Mutating a minibinder against a bacterial universal stress protein

An arginine closes the chain of this bacterial universal stress protein, at the tip of a largely hydrophobic strand. That strand and the helices beside it form the site for an 82-residue minibinder. Every structure and binding effect described here is computed, not measured.

Target sequence: MRILVALDQSPFATKVLEKALLLAKHQTAALTIMTVAEDFMDIGDYMDTTAVTDKLFQAAKKAAEGYAAKAKAAEVEASVVVEQGVSPANLIISQAESGKFDLIVMGHQGKSGLSRFLIGSVASRVVSHAPCSVLVIR

Starting binder: SEEELEEFERRVRAAVEELRRRGELRDLEEDAERLERILRLPRDIRRAFGDGVVEPGRIELSPEGRLKIPLYMSDPSEEERR

Predicted structure:
């Protein structure tokens, strides 16, 4: 069984990761930790567009190192992928397709901060279009 | 509870039977393996997380015609308010 856990850098990501680690351990599953960095929107002529995008990617890489350390501390062998793009949902779906994952684990909210009982647009799109089952953590 | 898991299993099997009757399932052995994995997910999740609440959604077909299901999990310490 192959599990993809999709994380951003929100405070909720730690809870999502902890749930994915517990499940992977109980299932003896191969776990891949995917951290998604937002791409800066191409909004005309910003002088720092490249620099901002690079900073976001470096922050995502640093977060992924922390997530990997948590997996190691939990004695779960995990691979790490860091991706950047304008559509986190499409990145997650593509990763699940190319990696042939059986389950996606993700949070119900992203950076938009919707209520805990509402599904954010990223999660809703992944649930609808994923090639496999999705576990949404609330 | 075991009753909830049995009811989940009955509902999923009924939905899959309806899909089969409509000719939407194409590989009986692969679909059977996927179905059995799906049927185990709520139990496996509950065992992994203890007292968490697992709410399975409706069984669906992926764009490639493969069985899949969304599942929603909440912590038991998060009491629902009305």
């Amino acid at each position: 069984m192959r599990i993809l856990v999709a994380l951003d850098q929100s405070p909720f990501a730690t809870k999502v990761l902890e749930k994915a680690l517990l499940l992977a351990k109980h299932q003896t599953a191969a776990l891949t930790i995917m951290t998604v960095a937002e791409d800066f929107m191409d909004i005309g002529d910003y002088m720092d567009t490249t620099a901002v995008t690079d900073k976001l990617f470096q922050a995502a890489k640093k977060a992924a190192e922390g997530y990997a350390a948590k997996a190691k501390a939990a004695e779960v062998e995990a691979s790490v992928v860091v991706e950047q793009g304008v559509s986190p949902a499409n990145l997650i779906i593509s990763q699940a397709e190319s990696g042939k994952f059986d389950l996606i684990v993700m949070g119900h909210q992203g950076k938009s901060g919707l209520s805990r009982f509402l599904i954010g647009s990223v999660a809703s799109r992944v649930v609808s279009h994923a090639p496999c089952s999705v576990l949404v953590i609330r | 509870s075991e009753e909830e898991l049995e009811e989940f299993e009955r509902r999923v099997r009924a939905a899959v039977e309806e899909l089969r009757r409509r000719g939407e399932l194409r590989d009986l052995e692969e679909d059977a393996e996927r179905l059995e994995r799906i049927l185990r997910l709520p139990r496996d999740i509950r065992r992994a997380f203890g007292d968490g609440v697992v709410e399975p959604g409706r069984i669906e077909l992926s764009p490639e015609g493969r069985l899949k299901i969304p599942l929603y999990m909440s912590d038991p310490s998060e009491e629902e308010r009305r």

Each round mutates the parent sequence, meaning the best design so far. Mutated residues belong to the binder, and the partners they contact belong to the target.

E55K+D75N alters strand residue Glu55, salt-bridged to the target's Arg138, and loop residue Asp75, salt-bridged to Lys15 and Lys19. Is this a gain or a loss for binding? Seemingly a large loss, by prediction. No reliable pose emerges, plausibly because one acid is reversed and the other neutralised opposite positive charges.

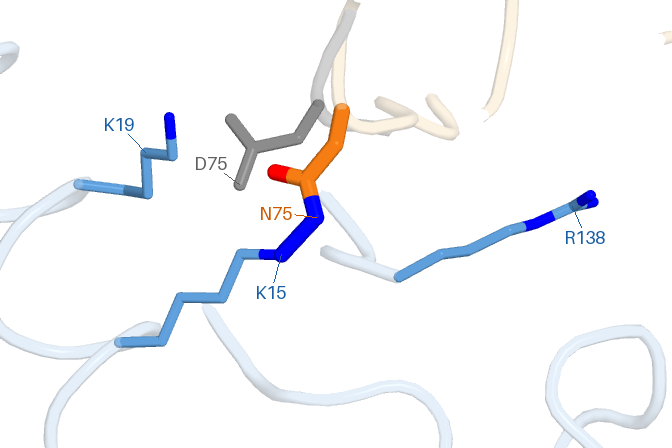
D75N near target Lys15, Lys19 and Arg138, with the old side chain gray, the new one orange and target residues blue. These views use one predicted model apiece and draw its polar contacts as dashes; the text follows the consensus of the predictions, so the two can differ.

D44L replaces Asp44 in the binder's second helix, which rests against the target's Gln27 and hydrogen-bonds to it. Would this hurt the binder's grip? Yes, predicted binding weakens sharply. The model cannot place the binder confidently. Leucine's side chain cannot hydrogen-bond, so this spot probably needs a polar partner.

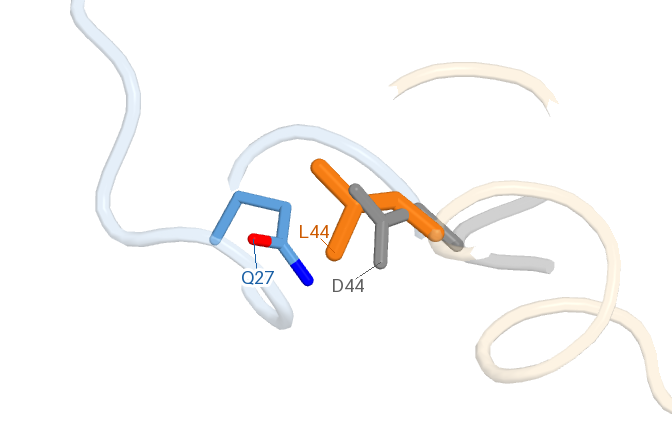
D44L beside target Gln27.

S62A+E78D changes strand residue Ser62, lying against the target's Pro131, and loop residue Glu78, which touches and salt-bridges Arg116. Does this make a weaker binder? Yes, a much weaker one is predicted, with no trustworthy pose. The shorter acid may struggle to reach Arg116, though the lost serine hydroxyl could also matter.

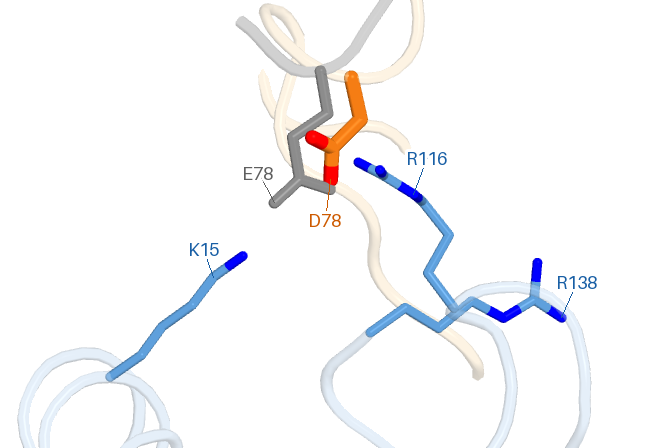
E78D with target Lys15, Arg116 and Arg138.

I45V+L71A trims helix residue Ile45, packed against the target's Leu23 and Leu135, and Leu71, whose strand backbone pairs with Val134 and Val136. In which direction does predicted binding move? Steeply downward. The binder adopts a different pose, with Val45 on the target's Leu56 and Ala71 making no steady contact. Removing hydrophobic bulk may undermine the original fit.

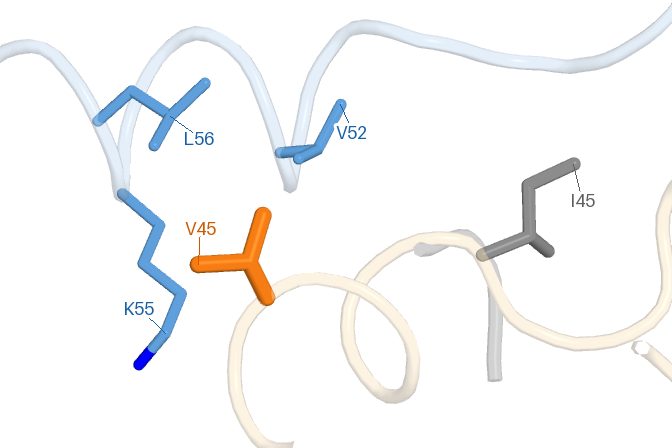
I45V with target Val52, Lys55 and Leu56, the old binder laid onto the new pose.

E60D shortens Glu60, a strand residue that only grazes the target's Val127. How would you characterise its effect? Strongly unfavourable: modelled binding suffers. Asp60 has no stable partner on the target, but losing so marginal a contact does not explain the size of the drop.

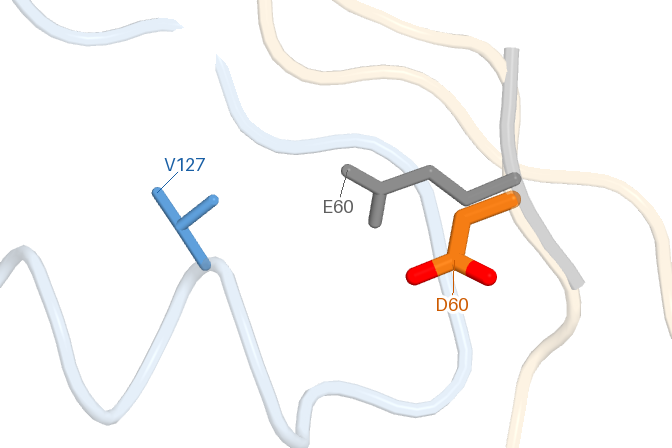
E60D near target Val127.

K68L+M73L changes two strand residues. Lys68 hydrogen-bonds to the target backbone at Val127, Ser128 and Ala130 and touches Cys132; Met73 packs against Lys19 and Ile137 and pairs its backbone with Val136 and Arg138. Does the variant at least match the parent sequence? No, it is predicted to fall far short, without a dependable pose. Losing the lysine's hydrogen-bonding amine is a likely cause, although this round cannot separate the mutations.

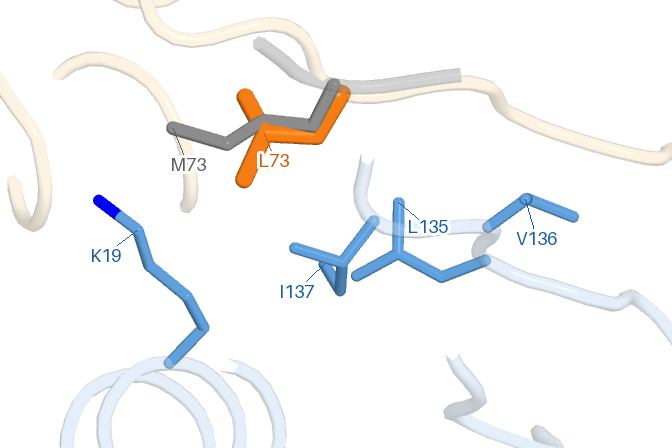
M73L among target Lys19, Leu135, Val136 and Ile137.

R47E reverses the charge of helix residue Arg47, which just brushes the target's His26. Gain or loss? A gain, the prediction says. Glu47 packs against His26 and hydrogen-bonds to it, and the binder's Asp44 now touches that histidine too. A carboxylate probably suits the imidazole better, since it can accept a hydrogen bond from the ring. R47E joins the parent sequence.

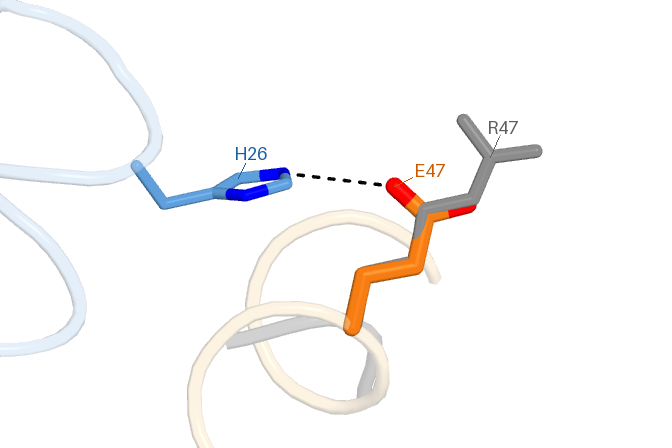
R47E beside target His26.

E47R+L71V swaps Glu47, hydrogen-bonded to the target's His26, and Leu71, paired with Val134 and Val136. Would the grip suffer? Yes, badly, in the model. Arg47 hardly reaches His26. Val71 keeps the backbone pairing and touches Leu135, but the binder's Ile45 loses Leu23. Undoing the histidine bond likely costs something, and valine may disturb the packing as well.

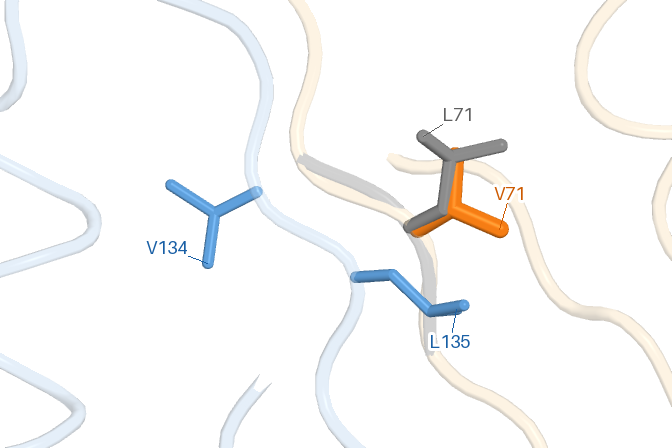
L71V with target Val134 and Leu135.

F49I+M73L replaces helix residue Phe49, now against the target's Lys19 and Leu22, and Met73, which touches Lys19 and pairs with Val136 and Arg138. Is the result a weaker binder? Not weaker; it is predicted to be stronger. Ile49 and Leu73 keep those contacts, and Leu73 adds Ile137, although the binder's Asp75 loses its salt bridge to Lys19. The branched side chains may fit better around the lysine's hydrocarbon stem, but neither earns the credit alone. Both enter the parent sequence.

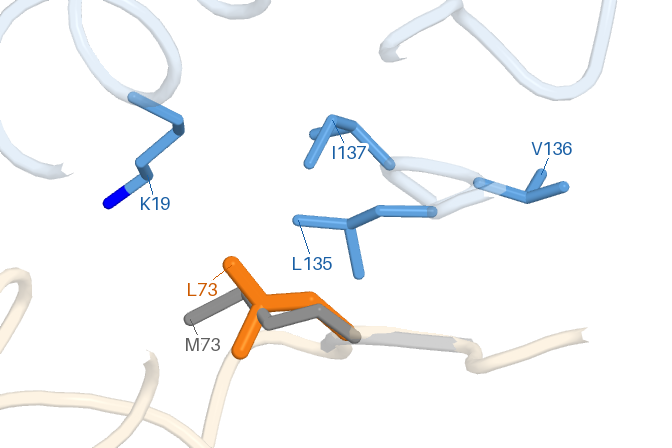
M73L with target Lys19, Leu135, Val136 and Ile137.

G52M+I69V changes two loop residues: Gly52, with no lasting target contact, and Ile69, whose backbone hydrogen-bonds to the target's Ser133 and Val134. Which way does binding go? Far downward, by prediction. Met52 reaches Lys19 and Val69 keeps the backbone bonds, but the binder's Asp44 no longer packs against Gln27. The loop may need glycine's flexibility, or isoleucine's bulk.

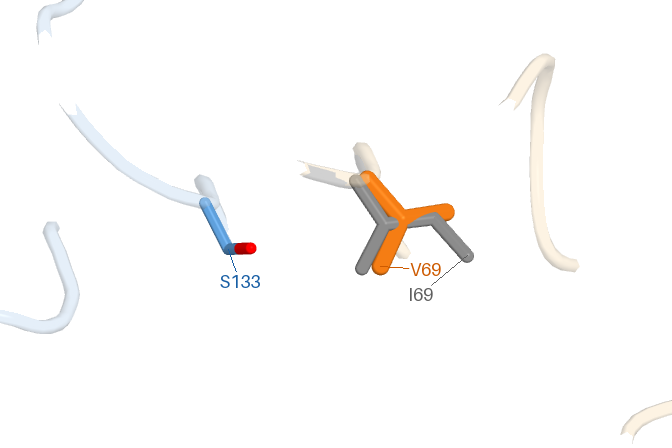
I69V beside target Ser133.

A48V+Y72F alters helix residue Ala48, against the target's Leu23 and His26, and strand residue Tyr72, against Val136 and Arg138. What is the effect on binding? The computed effect is very unfavourable. Val48 adds Leu22, Phe72 keeps the tyrosine's partners and the binder's Leu41 meets Leu103, yet Asp44 loses its packing on Gln27. Valine may nudge the helix aside, and the missing hydroxyl may also count.

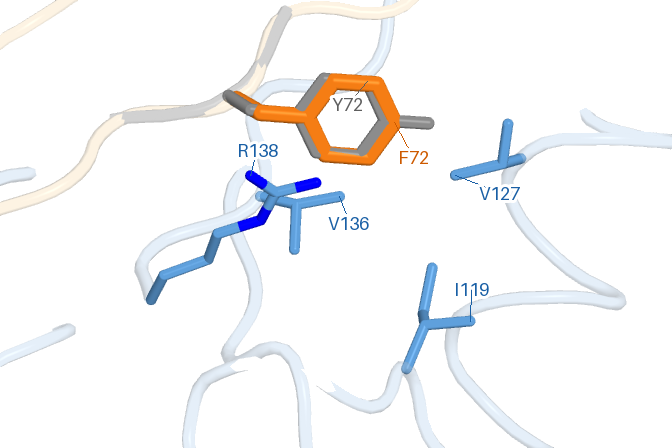
Y72F among target Ile119, Val127, Val136 and Arg138.

E60G+I69V changes Glu60, at the fringe of the target's Val127, and Ile69, backbone-bonded to Ser133 and Val134. Is it at least as good as the parent sequence? No, predicted binding falls short. Gly60 makes no steady contact and Val69 retains its bonds, so the contacts offer little explanation. This milder loss suggests that I69V alone does not account for the steep one with G52M.

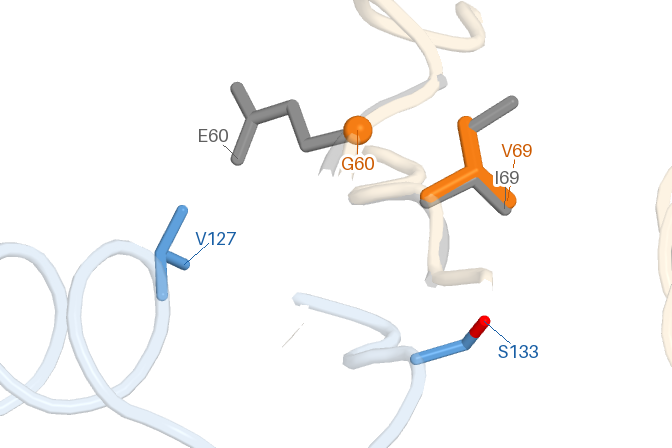
E60G+I69V with target Val127 and Ser133.

K68A+I69V shrinks Lys68, hydrogen-bonded to the target backbone at Val127, Ser128 and Ala130, along with Ile69, bonded to Ser133 and Val134. Do you expect a gain or a loss? The model gives a heavy loss. Ala68 keeps only the contact with Cys132, Val69 keeps its bonds, and the binder's Pro63 picks up His129. The lysine's amine probably caps the end of a target helix, which neither alanine nor leucine can do.

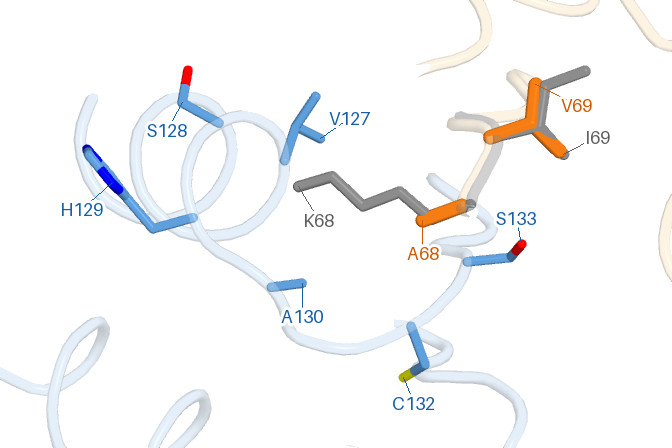
K68A+I69V with target Val127, Ser128, Ala130, Cys132 and Ser133.

I69V+P70V changes Ile69, bonded to the target's Ser133 and Val134, and strand residue Pro70, resting on Val127. Would this loosen the grip? Yes, greatly, according to the prediction. Both valines keep those contacts, but the binder's Lys68 loses its bond to Ser128. Proline's rigid ring may help hold the nearby lysine in position.

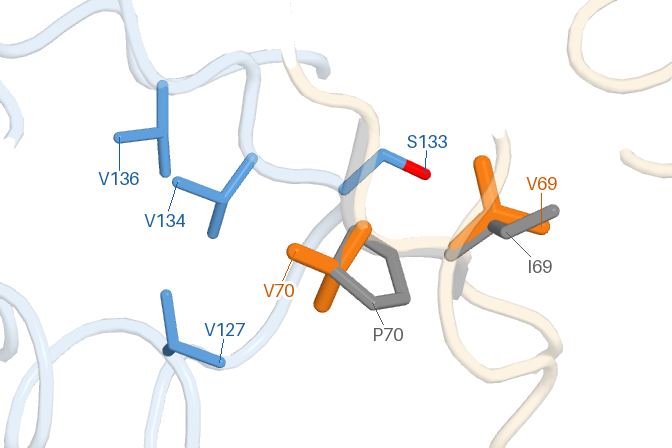
I69V+P70V with target Val127, Ser133, Val134 and Val136.

A48V+K68F enlarges Ala48, against the target's Leu23 and His26, and replaces Lys68, bonded to the backbone at Val127, Ser128 and Ala130. Is this binder weaker? Yes, it is expected to be far weaker, and its placement is uncertain. Phenylalanine cannot supply the lysine's hydrogen bonds either, and valine may add crowding.

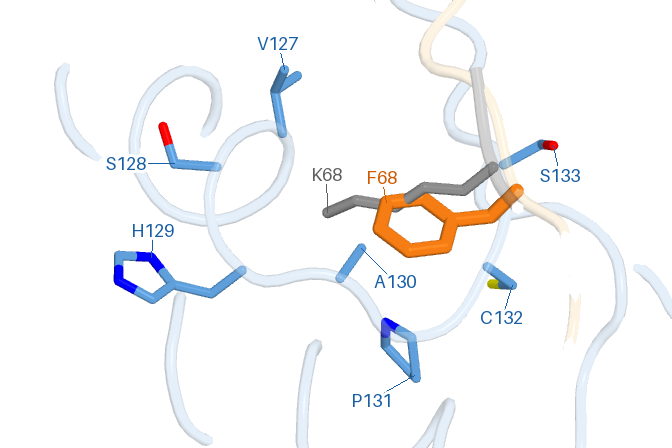
K68F beside the target stretch from Val127 to Ser133.

R66K+Y72K changes strand residues Arg66, scarcely in contact with the target's Pro131, and Tyr72, lying on Val136 and Arg138. Where does binding head? Sharply downward in the prediction, with no convincing pose. Lysine at 72 gives up the aromatic surface and brings positive charge near Arg138, making it the likelier, though unproven, cause.

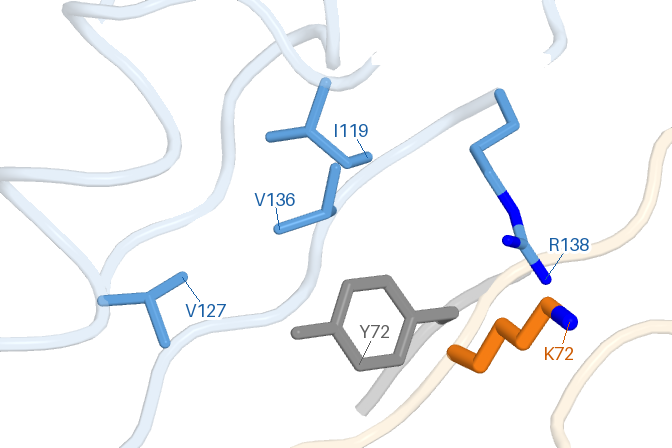
Y72K with target Ile119, Val127, Val136 and Arg138, the variant laid onto the parent's pose.

A48V alone enlarges the helix alanine that sits against the target's Leu23 and His26. How does this affect binding? Unfavourably: predicted binding declines. Val48 adds Leu22, but the binder's Asp44 stops packing on Gln27, and Glu47 on His26. The extra bulk seems to wedge the helices apart. The drop is smaller than with Y72F or K68F included, suggesting that each carries its own cost.

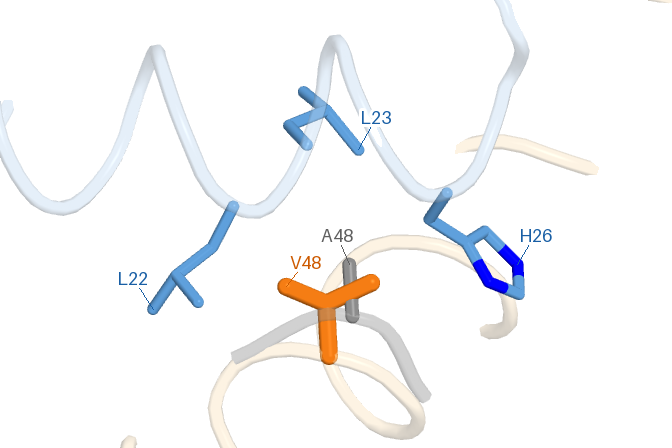
A48V among target Leu22, Leu23 and His26.

L71A trims the strand leucine whose backbone pairs with the target's Val134 and Val136. Does it equal or beat the parent sequence? No, it falls far below in the prediction, and no pose is credible. Alanine has the same backbone groups, so the leucine side chain probably supports the fold that presents this strand.

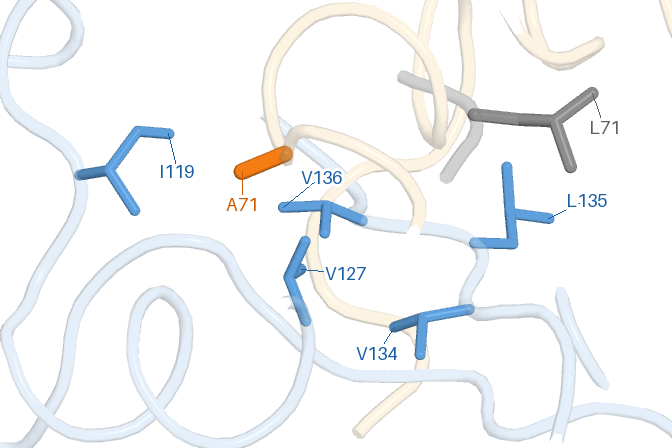
L71A with target Val127, Val134, Leu135 and Val136, the variant laid onto the parent's pose.

The best design carries R47E+F49I+M73L. It is predicted to bind far better than the starting binder, with a confidently modelled interface.

Final binder: SEEELEEFERRVRAAVEELRRRGELRDLEEDAERLERILRLPRDIREAIGDGVVEPGRIELSPEGRLKIPLYLSDPSEEERR

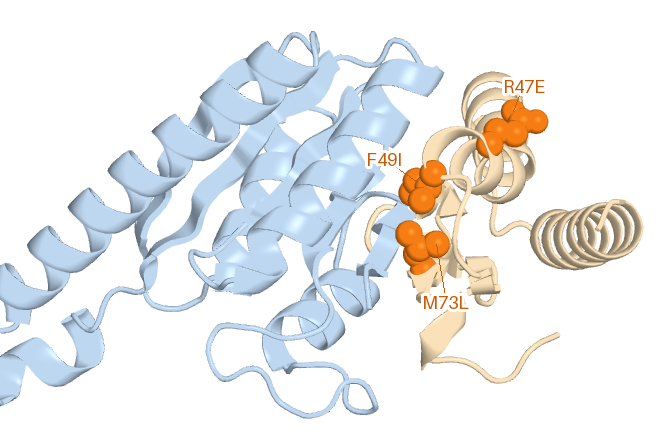
The final complex, with the target pale blue, the binder pale orange and side chains that differ from the start as orange spheres.

The predictions favor a binder whose residues 69 to 73 pair along the target's last strand, from Ser133 to Arg138, with Ile69, Pro70, Leu71 and Tyr72 retained. Just before them, the binder's Lys68 supplies hydrogen bonds to the target backbone at Val127, Ser128 and Ala130.

Against the target's helix, they favor hydrophobic Ile45, a small Ala48, and Ile49 together with Leu73 around the target's Lys19. Where that helix turns polar, the binder's Glu47 and Asp44 suit His26 and Gln27. At the rim, the binder's Glu55, Asp75 and Glu78 meet the target's Arg138, Lys15 and Arg116, while its Arg37 meets Asp102.

The predictions argue against hydrophobic replacements at binder positions 44 and 68, extra bulk at 48, a smaller side chain at 71, and stripping acids from the rim, although several of these were tried only in pairs. They also favor keeping Glu60, for reasons its contacts do not reveal.